Biochemist: How does the starting design, a 64-residue minibinder, sit on its target, a DUF3788 domain-containing protein from Terriglobia bacterium?

The target is: MSPSAFLDRGSRPTERTLEAVLGEASGSWADLRAALSSRFAPLVGRWSFSGKSHGWILKLRQKQRTVLYPVPCSGTFVASFALSEKAHEAAQGSTLPGRVLEILRTAPRYLEGRGVRIEVHDKKDLASVETLASIKMAN

The starting binder is: FEGLSPEEREKAELRIIFATAYNIFKALEAKKDKGEATKEELELMEVLREISDLGIEFSMRNGQ

The two are predicted to dock like this:
């Protein structure tokens, strides 16, 4: 699993340090935040330190329900989802790109559902993350 | 928990707590799907849905 680029408890991400880490991915990160805020209003983001192995993680929630966790990495980010089996089944039956459907098929399985991680490298990846978020929140 | 470190024991105990919450959630979901869930059961189900997400999150962080 790719940890956050922010591994020090004393180095909570700031707007400036986040932008420096994300680099070219800064636009996609901002676009994702804006799209999710528009679709799942009110959207609240909270940074939490998840230990030295995983670092600082942003949790995005609509009221009491978590939408996803964007994890900042050097030059990119990973959209991490906790998906129930119902949401996972709905996503597998969707028109998501084949690459994303394979990620869903091979995602680690837990009792309650699946942990799904989608690296965001381009606009197609970003659209897939937005679609998967909508499927999760409808289920 | 014989042979487990205190840290390993705590993780195992949390795993059991999450599993219990998830099983209750599934039972309530089945009632809801039949149209038999009370208002109170629907409200409890929503709380347990969030706890189920936390169970997945916990497993993702602990190398699952």

Structural biologist: All structures and binding effects here are predicted by computation, not measured at the bench. The binder leans mainly on its second helix. There, Glu50 rests against target Gln64 and Arg65, Ile56 against Ala82, Glu112 and Gly113, and Met60 against Tyr110 and Gly115. Binder Asp53 and Glu57 form salt bridges with target Lys136 and Lys59, respectively. From the first helix, Arg15 and Tyr22 reach the target loop carrying Glu112.

Biochemist: With that as the template, the design to beat, what does R15Q+Q64G do?

Structural biologist: It underperforms in silico, so the template stays. Binder Arg15 pairs with target Glu112, and the binder's terminal Gln64 grazes Tyr110, but neither replacement holds a lasting contact. The lost salt bridge is a plausible cause, though the mutations aren't tested separately.

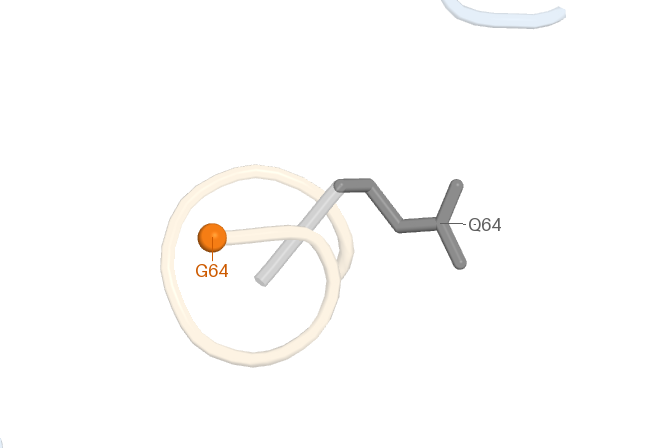
Q64G, with no target residue near enough to draw; close-ups show old side chains in gray, new ones in orange and target residues in blue. Throughout, dashed lines are the polar contacts of just the one model drawn; a bond that most other predictions lack is treated as absent in the text.

Biochemist: What about S52N+D53T?

Structural biologist: The pair is predicted to be advantageous, and both enter the template. Binder Asn52 lies against target Glu112, as serine does. Thr53 gives up the salt bridge to target Lys136 and only brushes it, Thr66, Tyr69 and Ala82. Binder Arg61 also loses its backbone hydrogen bond to target His54. These contacts don't explain the gain, and neither mutation can take sole credit.

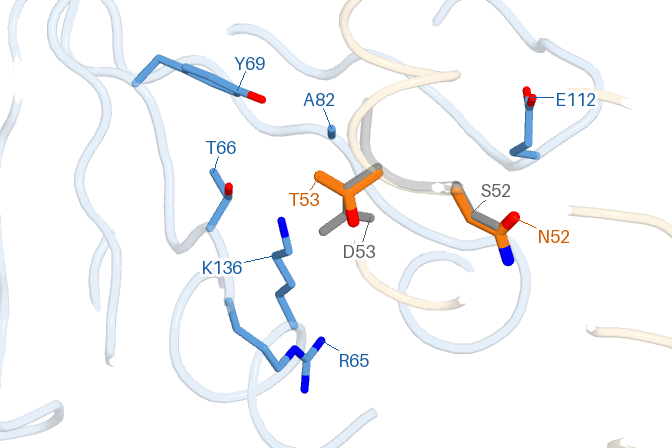
S52N+D53T with target Arg65, Thr66, Tyr69, Ala82, Glu112 and Lys136.

Biochemist: And R61Y, late in the second helix?

Structural biologist: That design is far less likely to bind, by the model. Binder Arg61 leans on target His54. Tyrosine adds Ile57 and a backbone hydrogen bond to Arg117, but the binder shifts. Its first helix gains contacts with target Arg109 and Tyr110, while its Tyr22 leaves target Glu112 and its Glu50 leaves target Gln64. The additions apparently don't repay the displacement.

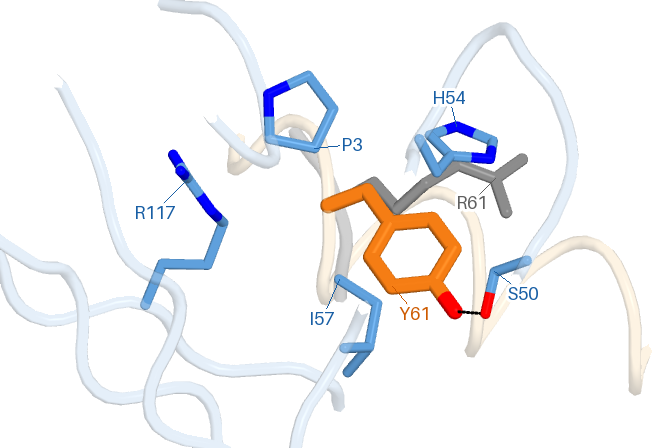
R61Y with target Pro3, Ser50, His54, Ile57 and Arg117.

Biochemist: How does F18I+I56V fare?

Structural biologist: It is predicted to be severely damaging. In the template, first-helix Phe18 skims target Glu112 and Ile56 nestles against Ala82, Glu112 and Gly113. With both shrunk, the binder can't be placed reliably. Lost packing may be why, but either mutation could be responsible.

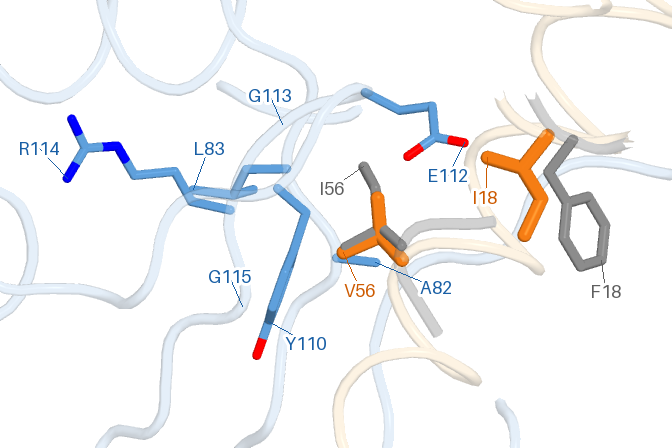
F18I+I56V with target Ala82, Tyr110, Glu112, Gly113 and neighbors.

Biochemist: What happens with I56F?

Structural biologist: It underperforms badly in silico. Phenylalanine keeps target Ala82 and Glu112, loses Gly113 and reaches Tyr69 and Tyr110, with the binder sitting differently. The ring probably doesn't fit the space that isoleucine fills.

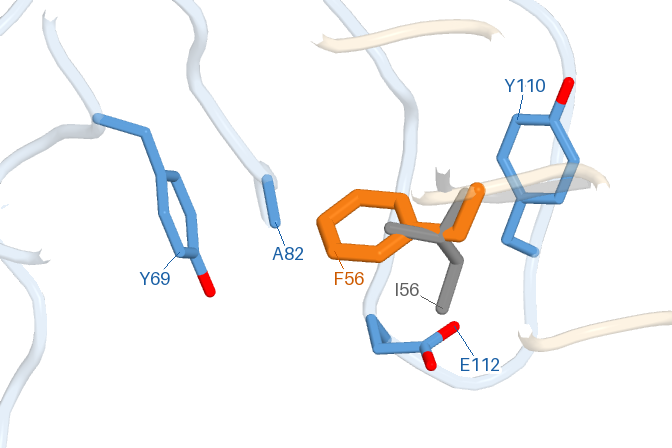
I56F with target Tyr69, Ala82, Tyr110 and Glu112.

Biochemist: And next door, G55R?

Structural biologist: By the model, binding becomes much less likely. Binder Gly55 just grazes target Glu112, and arginine leaves no dependable arrangement of the complex. A positive charge might seem to suit that glutamate, but there may be no room for the side chain.

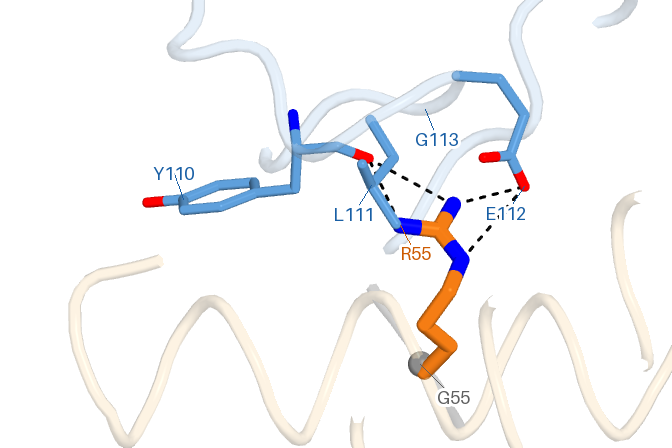
G55R with target Tyr110, Leu111, Glu112 and Gly113.

Biochemist: What does E50L do?

Structural biologist: This mutation is predicted to be very damaging. The template's Glu50 lies along target Gln64 and Arg65 and hydrogen-bonds to both the backbone and side chain of Thr66. Leucine's hydrocarbon side chain can't make such bonds, which may be why the binder's placement becomes uncertain.

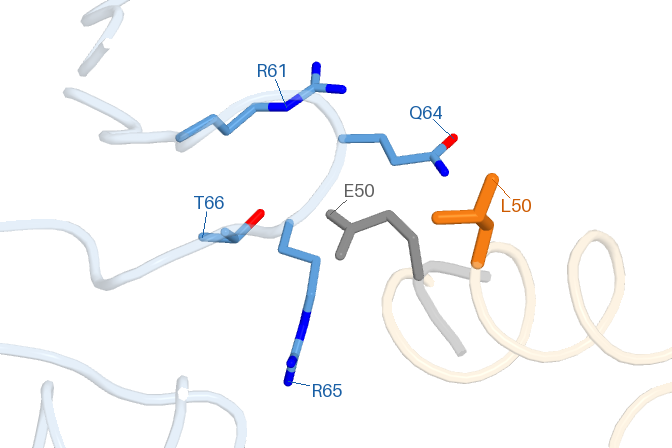
E50L with target Arg61, Gln64, Arg65 and Thr66.

Biochemist: And E50M?

Structural biologist: It also underperforms by a wide margin in silico. Methionine still touches target Gln64 but loses Arg65 and the Thr66 hydrogen bonds. Length and flexibility seem to be poor substitutes for a polar tip.

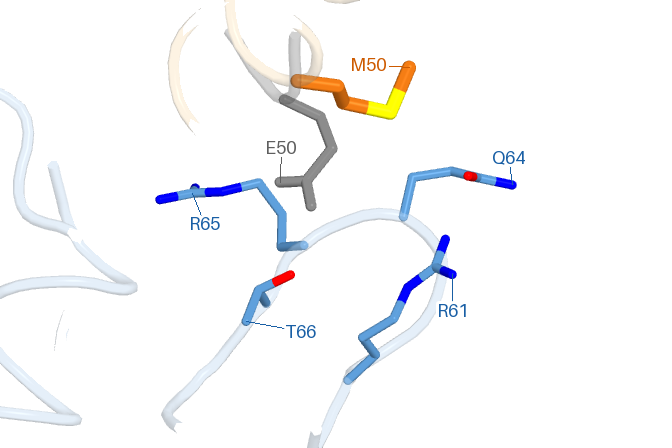
E50M with target Arg61, Gln64, Arg65 and Thr66.

Biochemist: How does R61W compare with the template?

Structural biologist: It is far less likely to bind, by the model. Where binder Arg61 rests on target His54, tryptophan also spreads over Pro3, Ile57, Tyr69 and Ser80, with a backbone hydrogen bond to Arg117. The binder adopts a different pose. As with tyrosine, an aromatic ring here may draw it out of a better arrangement.

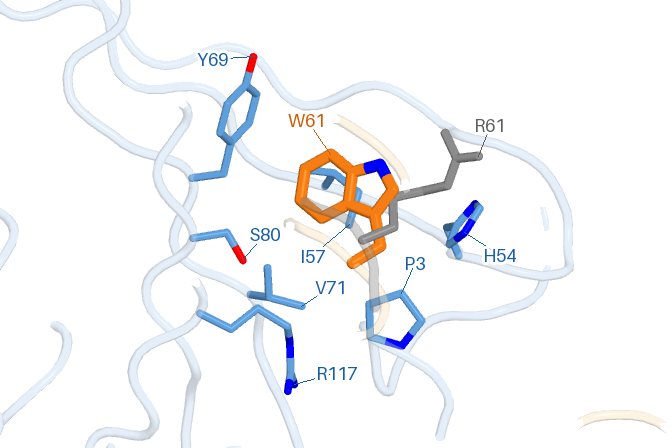
R61W with target Pro3, His54, Ile57, Tyr69, Val71, Ser80 and Arg117.

Biochemist: What about G55E?

Structural biologist: It is predicted to be highly damaging. Glycine's light touch on target Glu112 gives way to a complex with no trustworthy geometry. Charge repulsion could contribute, but since arginine fails too, crowding against the target loop is the simpler inference.

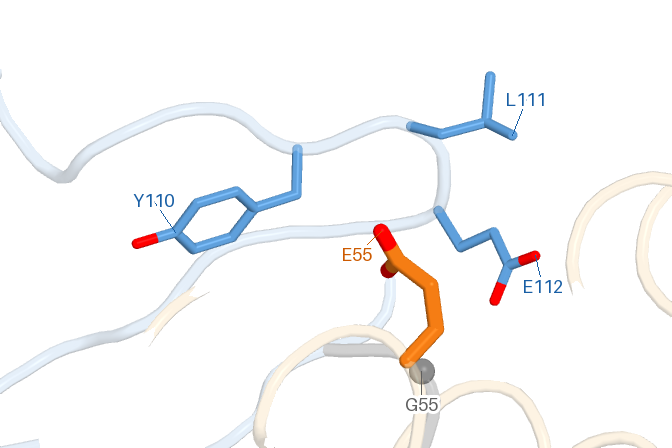
G55E with target Tyr110, Leu111 and Glu112.

Biochemist: How does E50Q fare?

Structural biologist: It underperforms in silico, though less severely than leucine or methionine. Glutamine keeps the contact with target Gln64 but not those with Arg65 or Thr66. Its shape is nearly glutamate's, which suggests that the charged carboxylate itself matters.

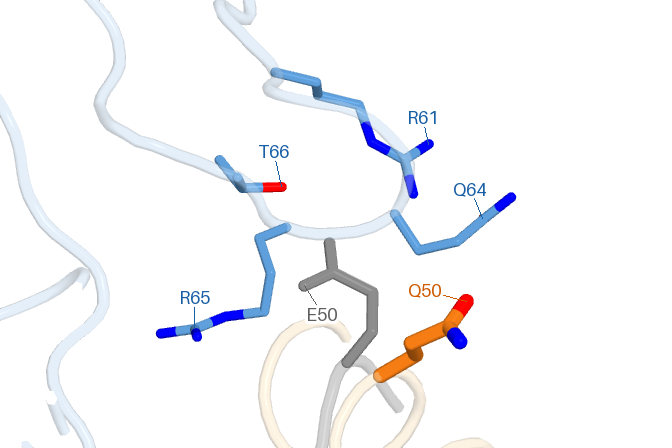
E50Q with target Arg61, Gln64, Arg65 and Thr66.

Biochemist: And I56Q?

Structural biologist: The model makes this design much less likely to bind. Isoleucine's fit against target Ala82, Glu112 and Gly113 is replaced by no convincing placement. A polar amide probably pays for shedding water here without finding partners in return.

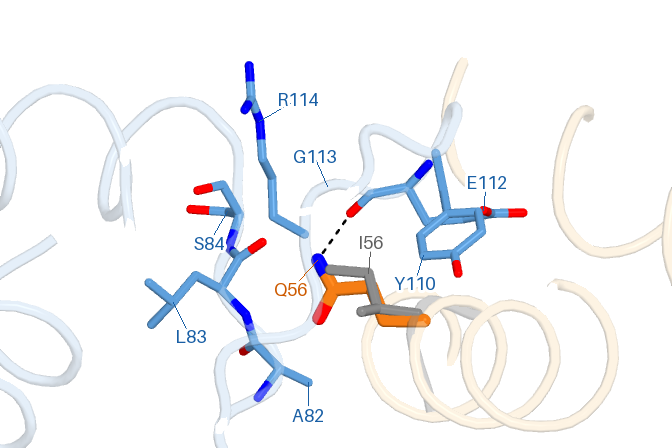
I56Q with target Ala82, Ser84, Glu112, Gly113 and neighbors.

Biochemist: What comes of F18M+E50A?

Structural biologist: Together they are predicted to be strongly damaging. The binder gives up the ring that skims target Glu112 and the carboxylate that bonds to Thr66, and its position is unresolved. The other Glu50 mutations make alanine a suspect, but Met18 may contribute.

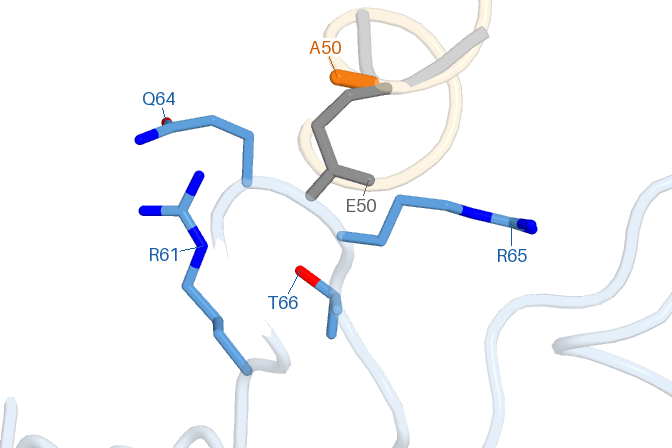
E50A with target Arg61, Gln64, Arg65 and Thr66.

Biochemist: And E50S?

Structural biologist: It is less likely to bind, by the model. Serine hydrogen-bonds to the backbone of target Gln64, but glutamate's links to Arg65 and Thr66 are gone. Like glutamine, it costs less than the hydrophobic replacements, consistent with a site that prefers polar groups.

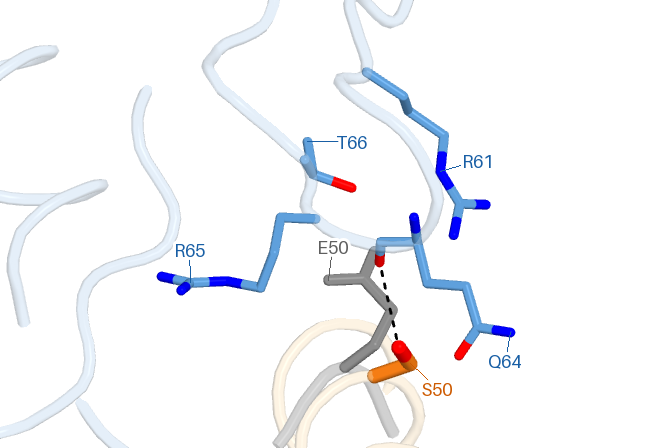
E50S with target Arg61, Gln64, Arg65 and Thr66.

Biochemist: What does S59R do?

Structural biologist: It outperforms the template in silico and is carried forward. Binder Ser59, on the second helix, rests against target Tyr110. Arginine keeps that contact and reaches Glu112 to form a salt bridge, a likely source of the gain. Elsewhere, binder Arg61 picks up target Ser50 and binder Gln64 hydrogen-bonds to the backbone of target Arg109, while binder Met60 loses target Ala82.

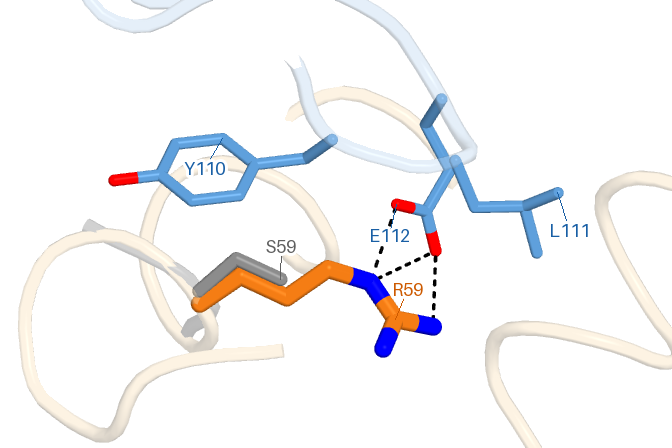
S59R with target Tyr110, Leu111 and Glu112.

Biochemist: How about I56R?

Structural biologist: It underperforms heavily in silico. Swapping the isoleucine that meets target Ala82, Glu112 and Gly113 for arginine leaves the binder without a reliable seat. Despite the nearby glutamate, this spot appears to need a compact hydrophobic group.

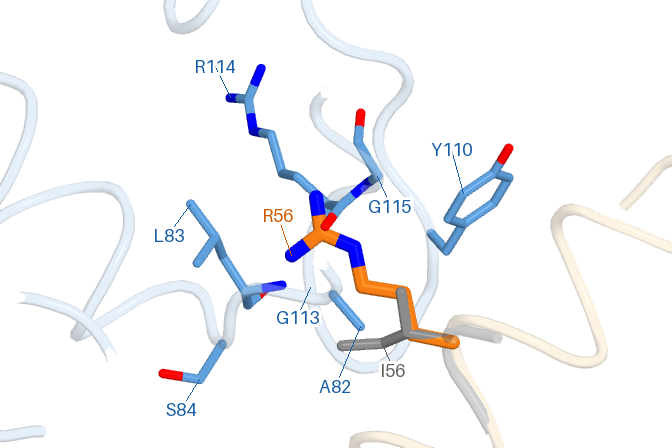
I56R with target Ala82, Tyr110, Gly113 and neighbors.

Biochemist: Which design is best overall?

Structural biologist: The one carrying S52N+D53T+S59R. By the model, it is far more likely to bind than the starting design, and its interface is confidently predicted.

Its sequence is: FEGLSPEEREKAELRIIFATAYNIFKALEAKKDKGEATKEELELMEVLREINTLGIEFRMRNGQ

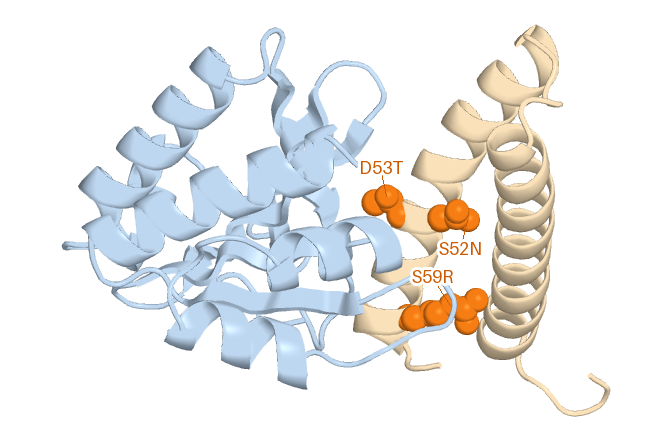
The final complex, with the target pale blue, the binder pale orange and the side chains from S52N+D53T+S59R as orange spheres.

Biochemist: So what does this target want from a binder?

Structural biologist: The predictions favor a helix with a hydrophobic center and charged flanks. Binder Ile56 fits against target Ala82 and Gly113, with Met60 on Tyr110. Binder Glu50 hydrogen-bonds to target Thr66, and Arg59 pairs with target Glu112. Binder Asn52 and Thr53 are favored as a pair. Binder Tyr22 on target Leu111, Glu29 with Lys86 and Glu57 with Lys59 also line the interface, though no mutation tests them.

The predictions argue against replacing binder Glu50, especially with hydrophobic residues, against long charged side chains at Gly55, and against aromatic, polar or charged ones at Ile56. They also disfavor aromatic rings at binder Arg61, which add contacts but move the whole binder.